The starting design is a nanobody that meets its target, a stress responsive A/B barrel domain protein from Christensenella, through CDR1 and CDR3. Nothing here is measured in a lab: every structure and every outcome is computed. Residues are numbered sequentially along each chain.

Target: MVRHIILWNIREEIAGVERVRVKEAMKRELEGLRGKIDGLLELEVVTRPLPSCNADVMLKSVFTDAQALADYIVHPEHKRVGQEFVRPVVCNRMCMDYEE

Starting nanobody: QVQLVESGGGLVQPGGSLRLSCAASGSLFFLSNHGWYRQAPGKQRELVAHISSDGSTNYADSVKGRFTISRDNAKNTVYLQMNSLKPEDTAVYYCNERFPIYDDDSYRPIDSRDSWGQGTQVTVSS

Folding the sequences together gives this model.
Amino acid sequence: MVRHIILWNIREEIAGVERVRVKEAMKRELEGLRGKIDGLLELEVVTRPLPSCNADVMLKSVFTDAQALADYIVHPEHKRVGQEFVRPVVCNRMCMDYEE
Amino acid sequence: QVQLVESGGGLVQPGGSLRLSCAASGSLFFLSNHGWYRQAPGKQRELVAHISSDGSTNYADSVKGRFTISRDNAKNTVYLQMNSLKPEDTAVYYCNERFPIYDDDSYRPIDSRDSWGQGTQVTVSS
């Protein structure tokens, strides 16, 4: 199994109520990929980190293998969610992919 | 999928008023620019009114002072208030959304995409 972990910050120009709304949209739309992409076993988006954290949003996901992760990266539904709901609002992306 | 659903069209007498609504879904509404366009039979689609994400507005000369575009980010909705309607305002009115396309590597806007509603008929006749 392959685990795919992403951490982001929300861009600082997004303020007030819009910061909450973009996090909710990211969670809804990314978690909505469950059941649409072969080899995606688990996907959760964490939007309310404790105050000690320097990241704002975390994606946690599990794939059957490295090929399933590669197919996810180029999948049309993943690309759509990324373009419409993620790339416009995030920065400081950090990624950790590992085998279990 | 971006969806734009217009409503509020209909038949009205000259001098009357209508309010069009465009409900948007499937994108981050507050980042978009929006417009109302119209197309009369046998004519090309023309811009009527435009509102940017920052709230700045622009109008066709033929509707200035009569029409007002506005947006409500909480409802993901764009409005067109049409006052002092004339027979020449008769057309199908289309809502437009223009959203930035971001580069995969730099995460900077490099282009934009347009999405369109199916349109709502406005008829002004005596």

In CDR1, L28 rests on the target's F85, and F30 on its E18 and V22, all in helices. In CDR3, F99 lies against the target's E84 and P88, and the backbones of P100 and Y102 hydrogen-bond to its Q83. The binder's Y102, D104 and Y107 gather around the target's loop residue R87, with which D104 forms a salt bridge. Another joins the binder's R113 to the target's E84. This is our working design, and each variant is built on and compared with the working design of the moment.

We begin with P100→T + R113→L, and the predicted change in binding is a large decrease. The variant cannot be placed reliably on the target. Threonine frees a backbone that proline constrained beside the target's Q83, and leucine cannot form the salt bridge to its E84. Either could matter.

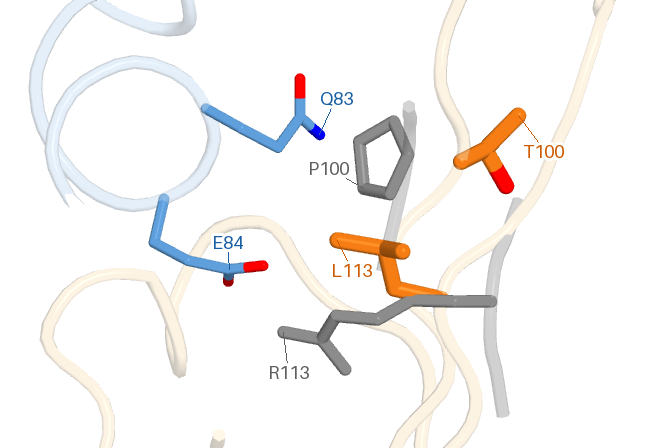
P100→T + R113→L overlaid on the earlier pose near Q83 and E84, with old side chains gray, new ones orange and target residues blue. Dashes in these pictures mark polar contacts in a single prediction; the discussion ignores those that don't recur across predictions.

Y102→T + Y107→W is predicted to make the binder far less potent. Both tyrosines lean on the target's R87, and Y107 also hydrogen-bonds to it. The new position is uncertain, but threonine may cover too little, while tryptophan adds bulk and lacks the hydroxyl.

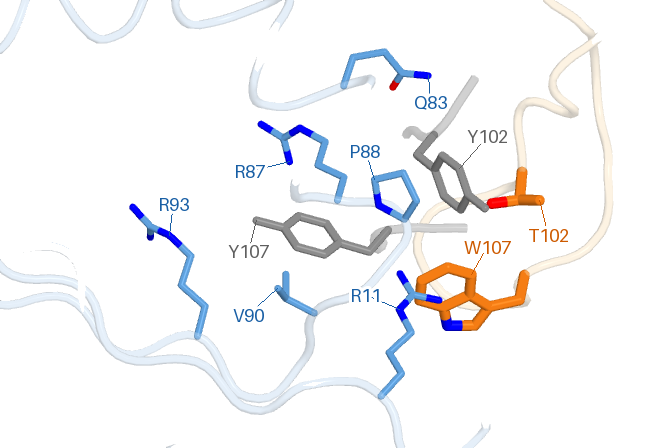
Y102→T + Y107→W overlaid on the earlier pose, with target R11, R87 and P88.

F99→W + I101→L gives a predicted loss of affinity. The binder's I101 only grazes the target's Q83, whereas F99 sits against E84 and P88, so the larger ring may fit poorly. With no trustworthy placement, that remains a guess.

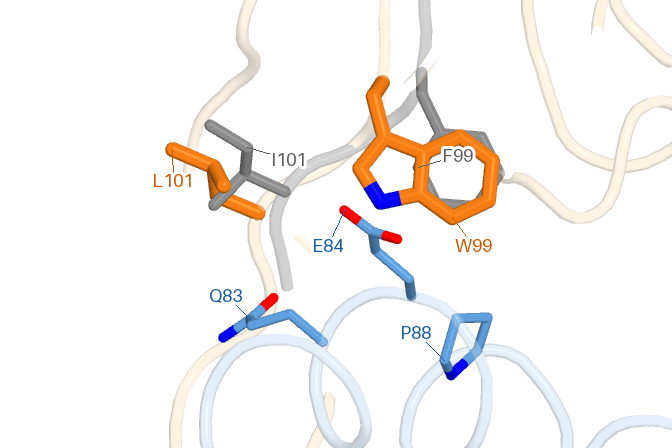
F99→W + I101→L beside target Q83, E84 and P88.

F30→V + R113→K severely compromises predicted affinity and leaves the pose unresolved. Valine has less reach toward the target's E18 and V22. Lysine keeps the positive charge that faces E84, but lacks arginine's broad hydrogen-bonding tip.

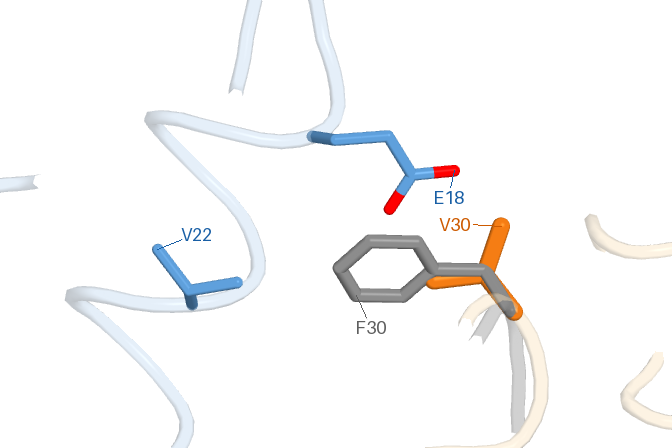
F30→V overlaid on the earlier pose, beside target E18 and V22.

With I101→Y + D104→N, predicted affinity improves. Where isoleucine brushed the target's Q83, tyrosine lies along Q83 and E84 and hydrogen-bonds to E84. A ring with a polar tip plausibly suits these long polar side chains. N104 still touches the target's R87, though the salt bridge and backbone hydrogen bond are gone.

Nearby, the binder's R113 settles against E84, Y102 retains only its contact with the target's P88, and Y107 shifts to the target's C91. We cannot divide the credit, and both replacements enter the working design.

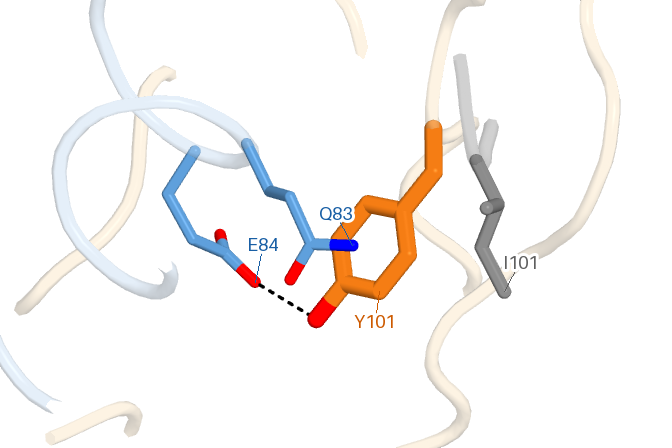
I101→Y beside target Q83 and E84.

With F99→R + Y101→I, the modelled complex seems much more loosely bound, and has no dependable arrangement. Restoring isoleucine gives up the tyrosine's hydrogen bond to the target's E84. Arginine could in principle pair with that glutamate, but is probably a poor substitute for a ring against P88.

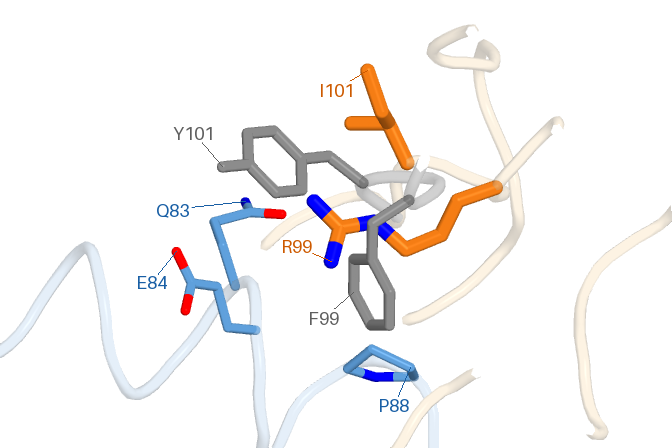
F99→R + Y101→I beside target Q83, E84 and P88.

For F99→M + Y107→V, computed binding drops sharply. Methionine is hydrophobic but offers the target's E84 and P88 no flat face, and valine is shorter than the tyrosine that reached its C91. The pose is too uncertain to tell which matters.

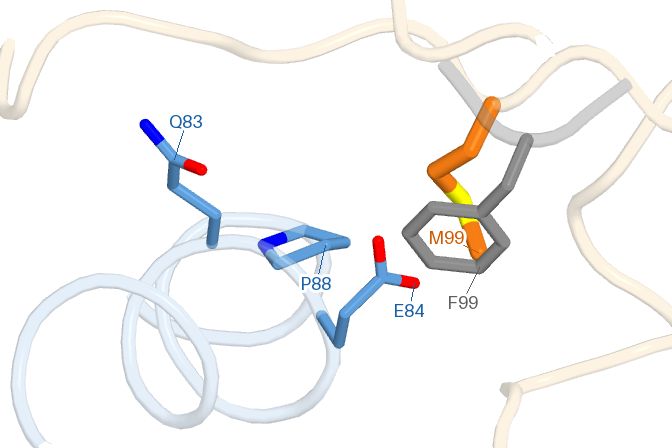
F99→M beside target Q83, E84 and P88.

G26→P + F30→E is expected to leave the binder much less potent, and no convincing pose emerges. Proline restricts CDR1 where glycine skims the target's F85. Glutamate removes the ring from the target's V22 and may be repelled by its E18.

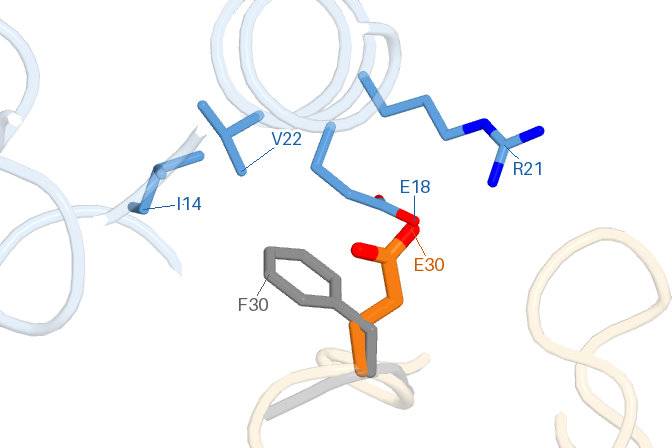
F30→E overlaid on the earlier pose, with target E18, R21 and V22.

S27→E + N104→Q brings a large predicted loss. The binder's S27 only just reaches the target's E84 and F85, so an acid here might repel E84. Glutamine lengthens the amide that rests on the target's R87. Without a settled placement, neither explanation can be checked.

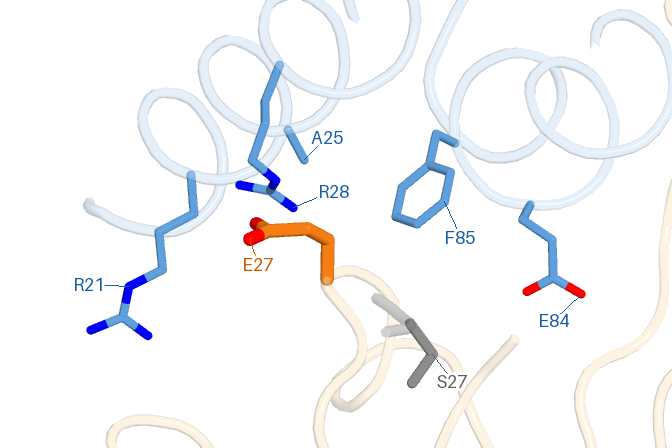
S27→E overlaid on the earlier pose, with target R21, E84 and F85.

G26→L + F30→P greatly weakens predicted binding and leaves the placement in doubt. Leucine adds bulk near the target's F85, and proline takes the aromatic ring away from its E18 and V22. Both could also reshape CDR1.

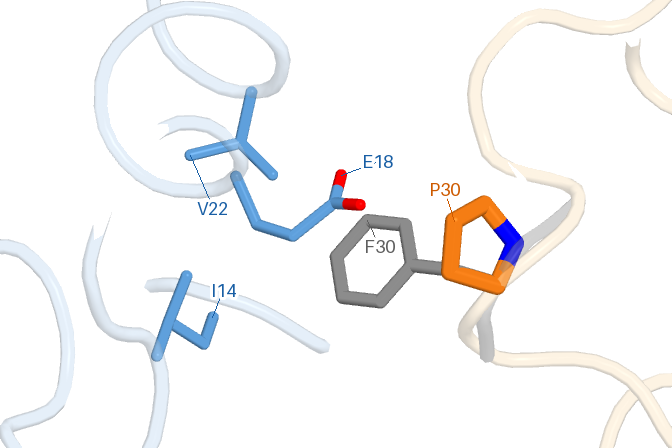
F30→P overlaid on the earlier pose, with target I14, E18 and V22.

Introduced together, Y102→I + Y107→L lower the predicted affinity. The tyrosines touch the target's P88 and C91 respectively, while neither new residue keeps a consistent contact. Hydrophobic character alone does not seem enough to hold this stretch of CDR3 in place.

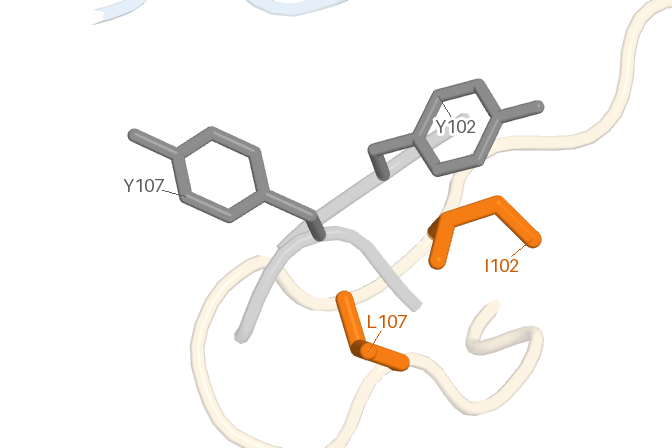
Y102→I + Y107→L with the old binder overlaid on the new pose, and no target residue close enough to draw.

With F30→V + Y101→F, the modelled complex looks far looser and its geometry is unclear. Phenylalanine keeps the ring at 101 but has no hydroxyl to offer the target's E84. Valine again shrinks the side chain facing the target's E18 and V22, so we cannot single out the hydroxyl.

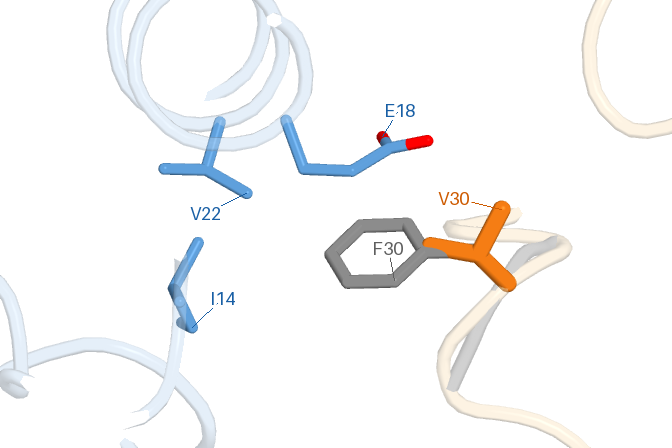
F30→V overlaid on the earlier pose, with target I14, E18 and V22.

For G26→D + Y102→I, the prediction is a steep fall in binding, with no reliable pose. Aspartate adds charge and limits backbone freedom near the target's F85. Isoleucine again removes the ring from its P88, and aromatic rings often stack well on proline.

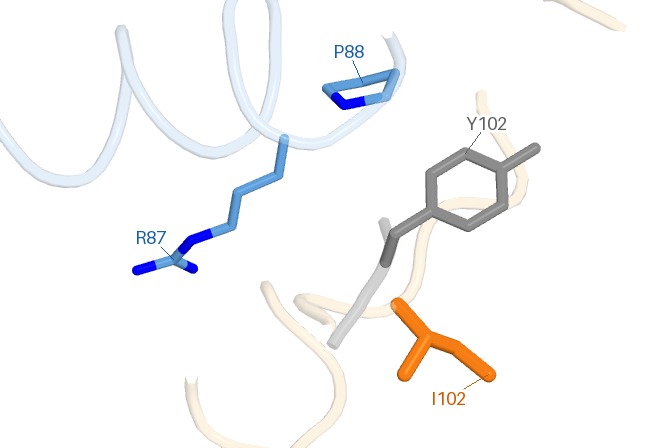
Y102→I overlaid on the earlier pose, beside target R87 and P88.

F99→V + Y102→F is predicted to render the binder far less potent, and its position is poorly defined. Both original residues touch the target's P88. Position 102 keeps its ring while 99 loses one, which makes valine the likelier cause on chemical grounds.

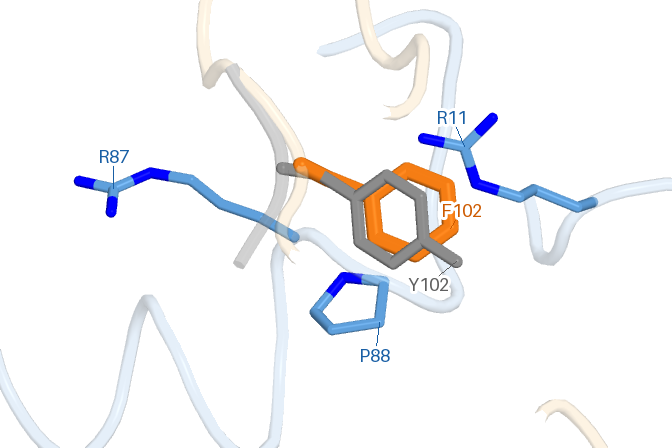
Y102→F beside target R11, R87 and P88.

F99→Y + N104→K shows a large predicted loss, again without a secure placement. Tyrosine adds a hydroxyl to the ring that meets the target's E84 and P88. Lysine puts a positive charge beside the target's R87, where repulsion is plausible.

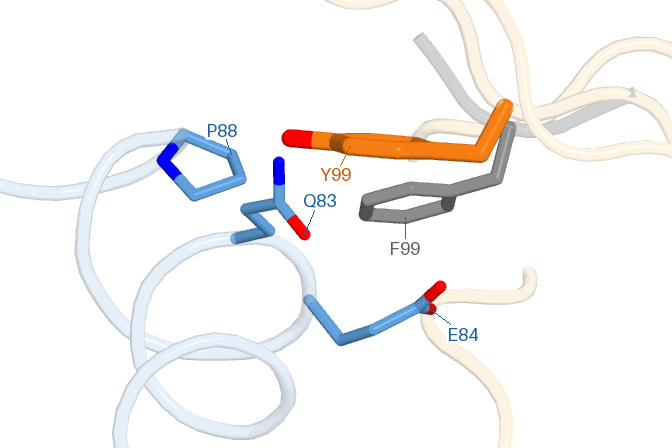
F99→Y overlaid on the earlier pose, with target Q83, E84 and P88.

Y102→F + Y107→I strongly boosts predicted affinity. Where Y102 touched only the target's P88, F102 contacts R11, R87 and P88. I107 leaves the target's C91 and merely brushes R11. Meanwhile, the binder's N104 gains contact with the target's R93, and its D105 hydrogen-bonds to the backbone of the target's N92 and R93.

Perhaps the trimmer side chains let CDR3 settle against these loops. F102 also appeared alongside V99, so it does not guarantee a gain, and neither replacement here is tested alone. Both join the working design.

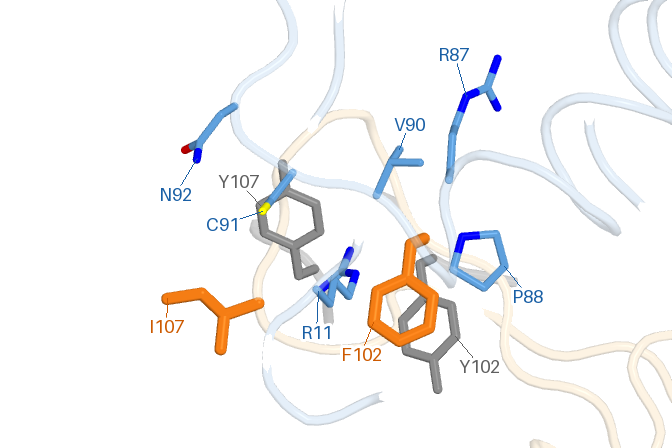
Y102→F + Y107→I with target R11, R87, P88, C91 and N92.

With N104→E + R113→Y, predicted affinity is badly compromised. Glutamate looks like a natural partner for the target's R87 and R93, which N104 touches, but tyrosine cannot keep the salt bridge to its E84. That loss may dominate, although the pose is too doubtful to say.

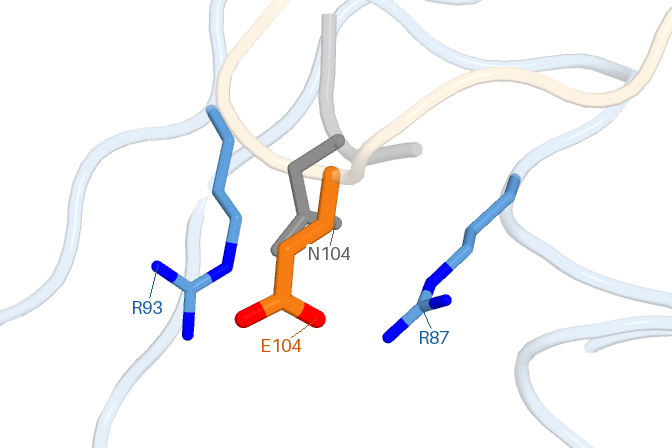
N104→E beside target R87 and R93.

The best design overall therefore carries I101→Y + Y102→F + D104→N + Y107→I. It is predicted to bind far better than the start, with moderate confidence in the modelled interface.

Final nanobody: QVQLVESGGGLVQPGGSLRLSCAASGSLFFLSNHGWYRQAPGKQRELVAHISSDGSTNYADSVKGRFTISRDNAKNTVYLQMNSLKPEDTAVYYCNERFPYFDNDSIRPIDSRDSWGQGTQVTVSS

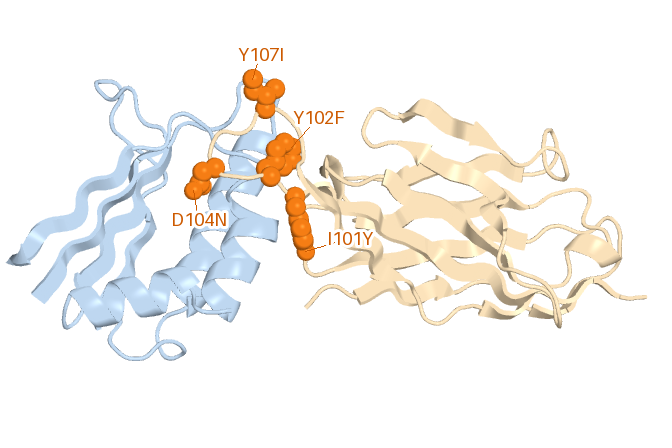
The final complex, with the target pale blue, the binder pale orange and the changed side chains as orange spheres.

So what does this target want? On its helices, the predictions favor nonpolar cover from the binder's L28 on F85 and F30 on E18 and V22. The target's E84 is a hub, met by the binder's F99, which also covers P88, by a hydrogen-bonding tyrosine at 101, and by arginine at 113.

On the target's loops, they favor phenylalanine at binder position 102 against R11, R87 and P88, paired with isoleucine at 107. The binder's neutral N104 lies against R87 and R93, its D105 hydrogen-bonds to the backbone of N92 and R93, and its S106 backbone bonds to R11.

The predictions discourage replacing the binder's F30, F99 or R113, removing the ring at 102, lengthening 104, or altering G26 and S27. Since every replacement came with a partner, these cautions reflect patterns across pairs and leave the effect of any single residue open.